Mutating a minibinder against a DUF7033 domain-containing protein

The target is a DUF7033 domain-containing protein from Thermotogae.

Target sequence: MKNETINIHPLDVKNYIEKHLNNIFEENIKIDVDEKRNTYIINKIKEVEIYDFWNKEDEELLKDFENYSFKGDCIGTIFFFLSGFWEYTHTYLKDNFGRFPAIESFQYKKNVLEEPVADILIDKLSKELNLTYKNFYTRKNVFITHDVDILQGFKGFRFMRSLVGDVLKRKKYL

Starting minibinder sequence: SREIIIEDDGVIIRVDDDEVLVFRNDRLIFEYDRREARRDPDRRRTIVLVLGYLIYISPDGDVLILGADGSIYTLPS

Modelled complex:
Amino acid sequence: MKNETINIHPLDVKNYIEKHLNNIFEENIKIDVDEKRNTYIINKIKEVEIYDFWNKEDEELLKDFENYSFKGDCIGTIFFFLSGFWEYTHTYLKDNFGRFPAIESFQYKKNVLEEPVADILIDKLSKELNLTYKNFYTRKNVFITHDVDILQGFKGFRFMRSLVGDVLKRKKYL
Amino acid sequence: SREIIIEDDGVIIRVDDDEVLVFRNDRLIFEYDRREARRDPDRRRTIVLVLGYLIYISPDGDVLILGADGSIYTLPS
Repeated sequence: MKNETINIHPLDVKNYIEKHLNNIFEENIKIDVDEKRNTYIINKIKEVEIYDFWNKEDEELLKDFENYSFKGDCIGTIFFFLSGFWEYTHTYLKDNFGRFPAIESFQYKKNVLEEPVADILIDKLSKELNLTYKNFYTRKNVFITHDVDILQGFKGFRFMRSLVGDVLKRKKYL
Repeated sequence: SREIIIEDDGVIIRVDDDEVLVFRNDRLIFEYDRREARRDPDRRRTIVLVLGYLIYISPDGDVLILGADGSIYTLPS
């Protein structure tokens, strides 16, 4: 068991993803949680079973991730990659320069290192739900998910400033 | 003194050198003592998700907050 305290609940996951998607699509996206069925319901059209990745061991995560999702949970999977959860919970694997090695990444272990999984899932959702991307904000925001690398001290701060620089470049389209 | 103050949709997140406090609708729902954490031999990592904000607290007490809107806040130990 890792020495950590994790306070993540499906209601907060759906709120985070809801807010994220509403920044990138013109339409209003609503995600509901059905606690009895243990599902996310997206725009009253798509229902997926909640995969609580924050309660799983590494072996389960690696086993359960197939075909670009954790057991079909697109909401939880998008959040897993947006949050940098794997990297943050594996900070002890960083190299001597405080960088997280690519060979230890979830993306490497699952052979998706060069694939923006969150972007792929969001794009799939947009087609399933007939959503329209906003012109100026969305595409750069979606690509940020692969640049999140949580490092201690100033090394982590320098990485996060690079990410902030990408966000500031988006303001040119306003 | 360094601090982060986020106020959004009934959530207030306050981070200073000593602590992380999270309020939801005027009720304290999460509290983390950064000074005690730096002295903790177990050096626990803490992950809290509230509304549109993901809060990471490193074993050394570094705070990183990722907003769903792409915002990023950090306060190193």

All structures and outcomes here are computed predictions, untested by experiment.

The first mutant carries I57L, at a binder strand residue that grazes the target's Y88. In the prediction, the mutation appears neutral. L57 makes a backbone hydrogen bond to Y88, but the binder shifts and its R45 and V48 lose contacts, which may offset the gain. The starting design remains the incumbent, the best design so far.

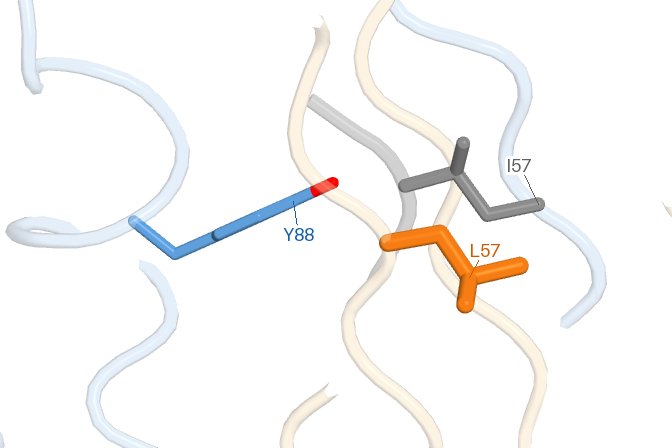
I57L beside target Y88, with the old side chain gray, the new one orange and target residues blue. In every panel, a dashed line is a polar contact in that particular model; some don't hold up in repeat predictions, and the text doesn't count them.

Next comes G52F, at a loop glycine that only brushes the target's Y16 and K19. Predicted binding is enhanced. F52 rests against target N15 and K19, although the binder moves and its D8 loses a salt bridge to K19. The ring probably covers surface that glycine cannot reach, including the hydrocarbon stem of the lysine. This mutant becomes the incumbent.

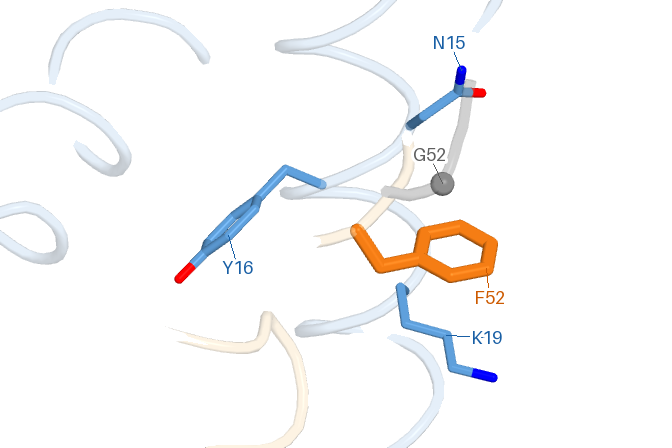
G52F with target N15, Y16 and K19.

E19R and R45M arrive together. The binder's E19, on a strand, has no lasting target contact. Its loop residue R45 makes backbone hydrogen bonds with target N3 and T5, forms a salt bridge with E4, and lies against Y88, bonding to its backbone. The mutant's modelled grip is tighter than before. R19 also stays clear of the target, M45 only skims E4, T5, Y88 and T91, and the binder's R44 settles against E4 in a shifted pose. These contacts do not explain the gain, and neither mutation can be credited alone. Both are carried forward.

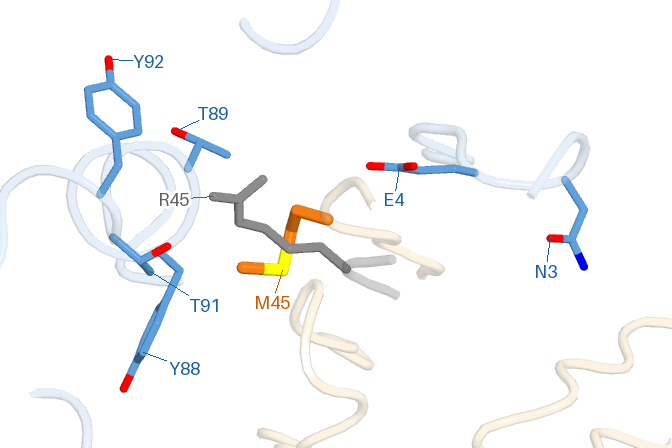
R45M with target N3, E4, Y88, T89, T91 and Y92.

L49H alters a strand leucine that pairs its backbone with the target's N7 and nestles among I8, D12, V13, Y16 and F79. The mutation is predicted to destabilize the complex severely. No reliable pose emerges, so the new contacts are unknown. A flat, polar ring plausibly fits badly in a largely hydrophobic pocket that accommodates branched leucine. L49 stays.

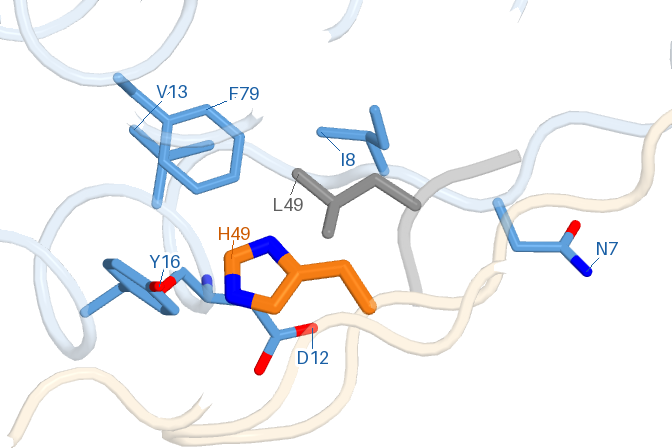
L49H with target N7, I8, D12, V13, Y16 and F79.

R24K replaces a strand arginine that, in the incumbent, makes only glancing contact with target D12. Computed binding is likely on par with the incumbent's. The pose shifts and K24 finds no steady partner, suggesting that the arginine's contact contributes little. The mutation is not kept.

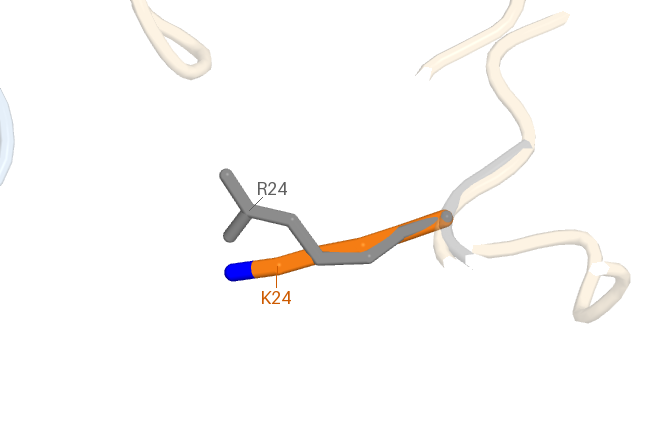
R24K, with the old binder laid onto the new pose and no target residue near enough to draw.

L51N changes a loop leucine that lightly touches the target's D12, N15 and Y16. Put simply, this mutant is expected to stick more tightly. With the binder repositioned, N51 makes a backbone hydrogen bond to D12 and also hydrogen-bonds to N15. A small amide probably suits these polar neighbors better than a loosely seated hydrocarbon does. The incumbent now includes N51.

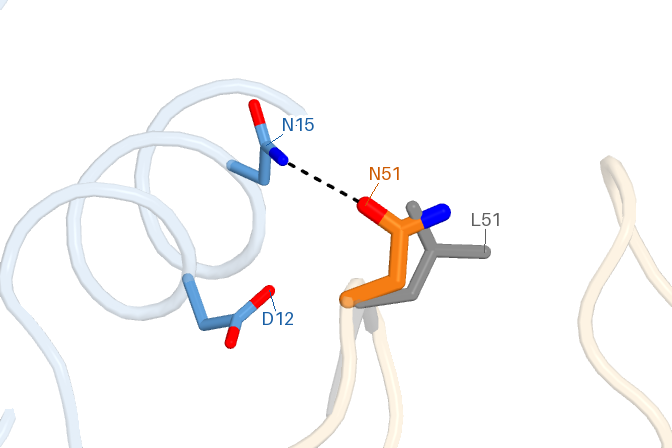
L51N with target D12 and N15, the old binder laid onto the new pose.

Y73R falls on a strand position with no persistent target contact. According to the model, it appears to make no real difference. R73 does not engage the target either, so the added charge presumably has little to act on. Y73 is retained.

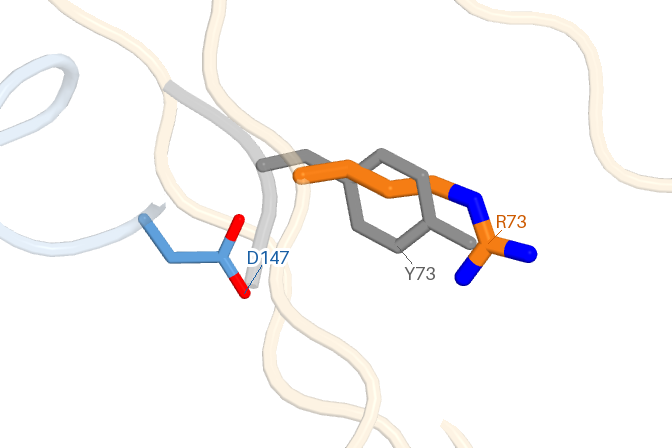
Y73R with target D147.

The next mutant combines N51I and T74F. The binder's N51 hydrogen-bonds to target D12 and N15, while its strand residue T74 sits against I150 and F154. Predicted binding is greatly diminished. In the altered pose, I51 merely grazes D12, N15 and Y16, and F74 has no stable contact. Lost hydrogen bonds, lost packing or both could be responsible. Neither mutation is kept.

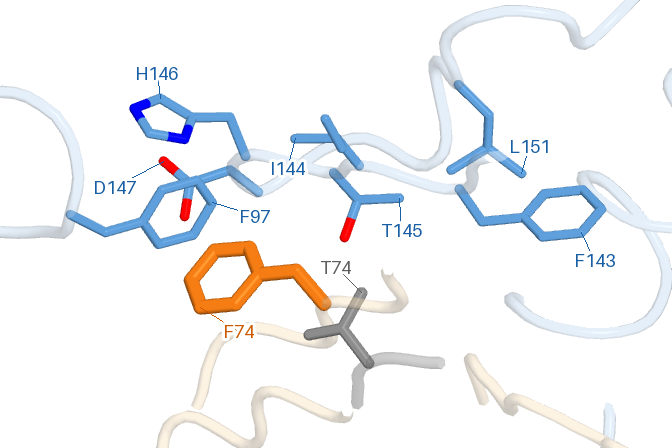
T74F with target F97, F143, I144, T145, H146, D147 and L151.

L49F returns to the leucine that pairs with target N7 and lies among I8, D12, V13, Y16 and F79. The computed grip is far looser than before. As with histidine, the model cannot place the binder with confidence. Phenylalanine is hydrophobic, so the two results together suggest that the pocket selects for size and shape. The incumbent keeps L49.

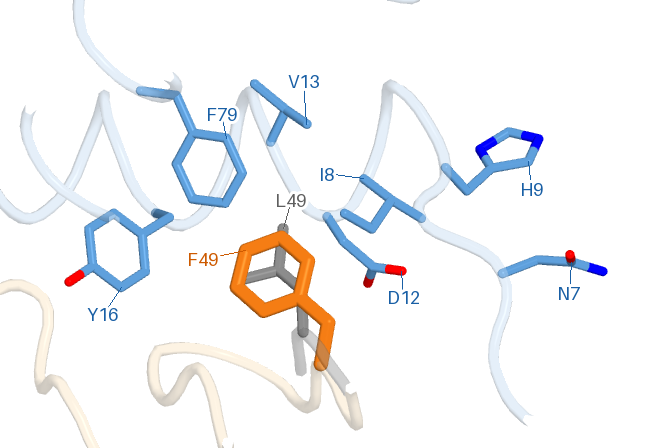
L49F with target N7, I8, H9, D12, V13, Y16 and F79.

A68Y enlarges a loop alanine that lies against the target's Y16 and K19 and makes a backbone hydrogen bond to H20. The complex is predicted to be about as stable as before. Y68 keeps these contacts and reaches N23, but the binder shifts and its L66 loses a backbone hydrogen bond to Y16. Gain and loss may cancel, and A68 stays.

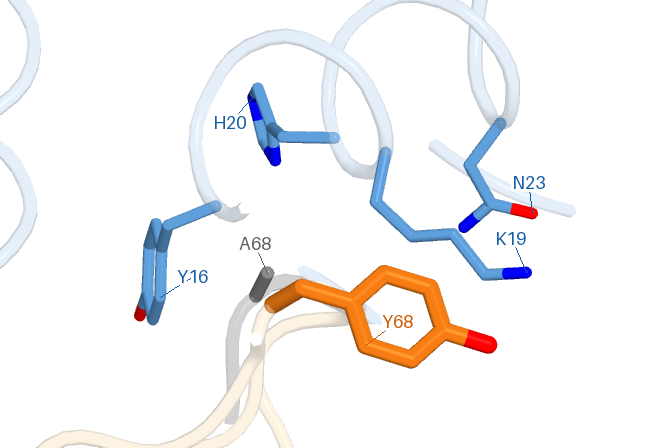
A68Y with target Y16, K19, H20 and N23.

Y56F and S58F alter one binder strand. Y56 hydrogen-bonds to the backbone of target S83 and F85 and contacts Y88 and F157, while S58 touches F157. Modelled binding is likely comparable to the incumbent's. Lacking a hydroxyl, F56 keeps only the Y88 contact. As the pose shifts, F58 meets Y88 and T91, and the binder's M45 meets Y88 and T89. New packing may compensate for the missing hydrogen bonds. The pair is set aside.

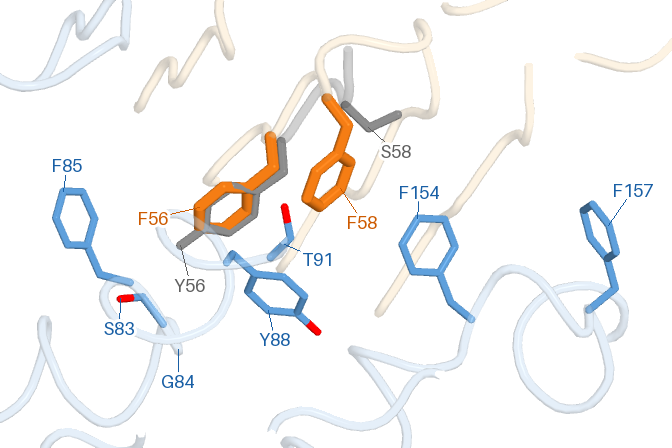
Y56F and S58F with target S83, G84, F85, Y88, T91, F154 and F157.

L54A shortens a strand leucine seated against the target's F79 and S83. This mutant is expected to stick much less tightly. A54 scarcely reaches Y16 and F79, and the binder shifts, its M45 and Y56 gaining contacts while its I47 leaves target I6. A methyl group probably leaves a gap in the hydrophobic center of the interface. L54 is retained.

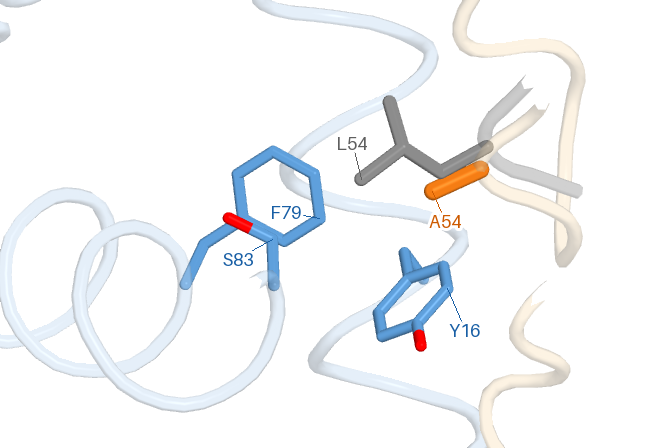
L54A with target Y16, F79 and S83.

T46V changes a strand threonine that brushes target T5. In the prediction, it appears neutral. V46 touches T5 just as lightly, and the binder's M45 gains a backbone hydrogen bond with target N3. Both side chains are similarly branched and favor strands, which may explain the indifference. The incumbent stands.

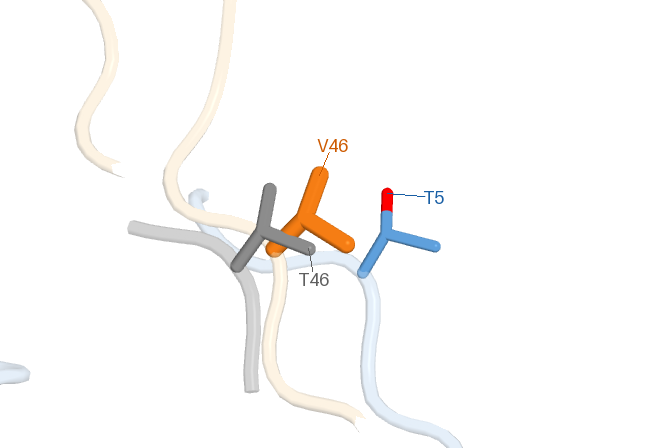
T46V with target T5.

L66M concerns a strand residue that makes a backbone hydrogen bond to the target's Y16 and leans on S83. Computed binding is essentially unaffected. M66 preserves both interactions, and the binder's M45, Y56 and A68 add contacts in a shifted pose without evident benefit. Flexible methionine seems an adequate substitute here, but L66 stays.

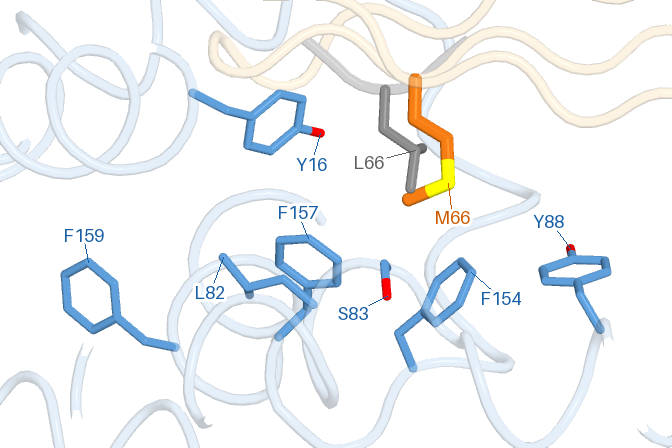
L66M with target Y16, L82, S83, Y88, F154, F157 and F159.

A68H is paired with S71D. The binder's A68 contacts target Y16, K19 and H20, whereas S71, on a strand, has no steady partner. The mutant's predicted grip is far looser. Yet H68 keeps the old contacts and adds a hydrogen bond to N23, and D71 forms a salt bridge with target K171. The pose shifts and the binder's L66 loses its bond to Y16, but that also happens with the neutral A68Y, so the contacts leave the decline unexplained. Both mutations are dropped.

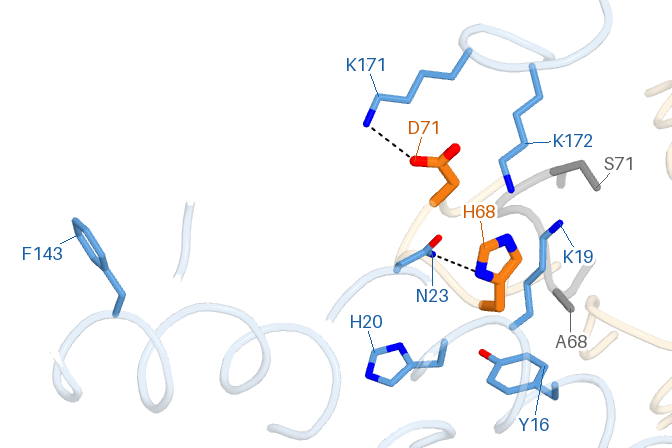
A68H and S71D with target Y16, K19, H20, N23, F143, K171 and K172.

L54K and L64Y replace two strand leucines, the first lying against target F79 and S83, the second against Y88 and F157. Together they are predicted to destabilize the complex greatly. The model finds no dependable pose. Burying a charge beside F79 is a plausible cause, consistent with the sensitivity seen in L54A, but the bulkier Y64 may also contribute. Both leucines remain.

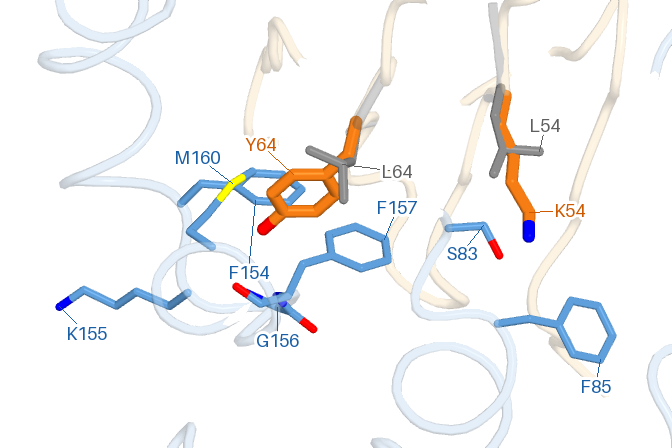
L54K and L64Y, laid onto the earlier design's pose, with target S83, F85, F154, K155, G156, F157 and M160.

R44D reverses the charge of a loop residue resting on target E4. Modelled binding is likely level with the incumbent's. D44 only skims K2 and T5, suggesting that neither the positive charge nor the E4 contact matters much. R44 is kept.

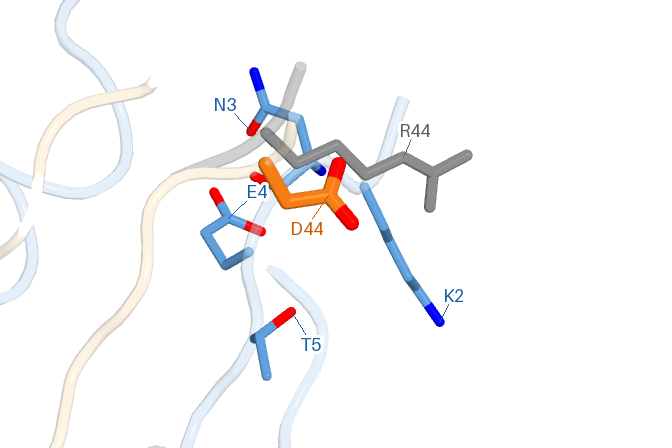
R44D with target K2, N3, E4 and T5.

R44N puts an uncharged amide in place of the same arginine beside target E4. Put simply, the mutant is expected to stick much as before. N44 touches N3 and E4 and hydrogen-bonds to the backbone of N3. This peripheral position seems to accept varied polar side chains, and the incumbent is unchanged.

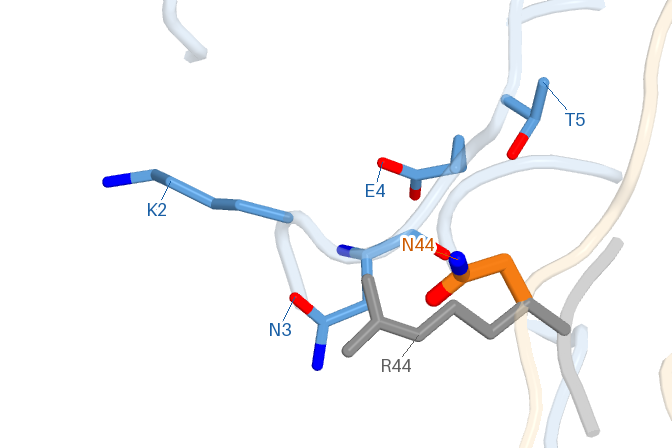
R44N with target K2, N3, E4 and T5.

The best design overall carries E19R, R45M, L51N and G52F. It is predicted to bind far better than the starting design, and its interface is modelled with confidence.

Final minibinder sequence: SREIIIEDDGVIIRVDDDRVLVFRNDRLIFEYDRREARRDPDRRMTIVLVNFYLIYISPDGDVLILGADGSIYTLPS

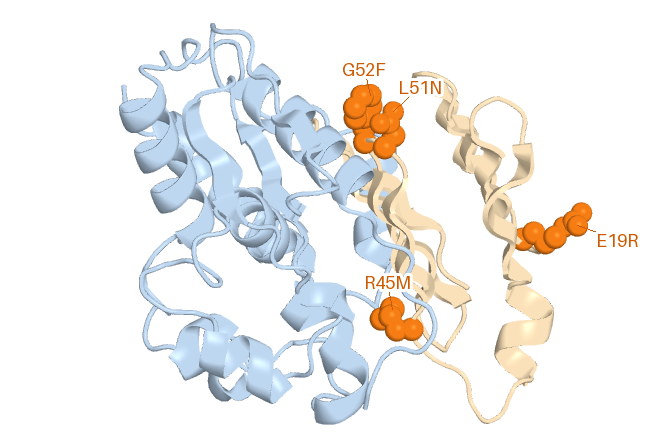
The final complex, with the target pale blue, the binder pale orange and side chains that differ from the start as orange spheres.

The predictions favor a binder that pairs a strand, through its I47 and L49, with the backbone of target T5 and N7. They favor leucine at binder position 49, in the pocket of target I8, V13, Y16 and F79, and at 54, against F79 and S83. Nearby, they favor a hydrogen-bonding amide at binder position 51, facing target D12 and N15, and an aromatic ring at 52, covering N15 and K19.

The binder's Y56, L64 and T74 extend the interface over target Y88, F157, I150 and F154, though none is mutated alone. Binder positions 66 to 68 offer backbone hydrogen bonds to target Y16 and H20. Positions 24, 44, 46, 57 and 73 tolerate the substitutions tried, as do 66 with methionine and 68 with tyrosine.

The predictions disfavor rings at binder position 49 and a shortened side chain at 54. Less certainly, since the evidence comes from double mutants, they disfavor a charge at 54, isoleucine at 51 and bulky rings at 64 and 74. They also argue against combining H68 with D71, whose extra polar bonds accompany much weaker predicted binding.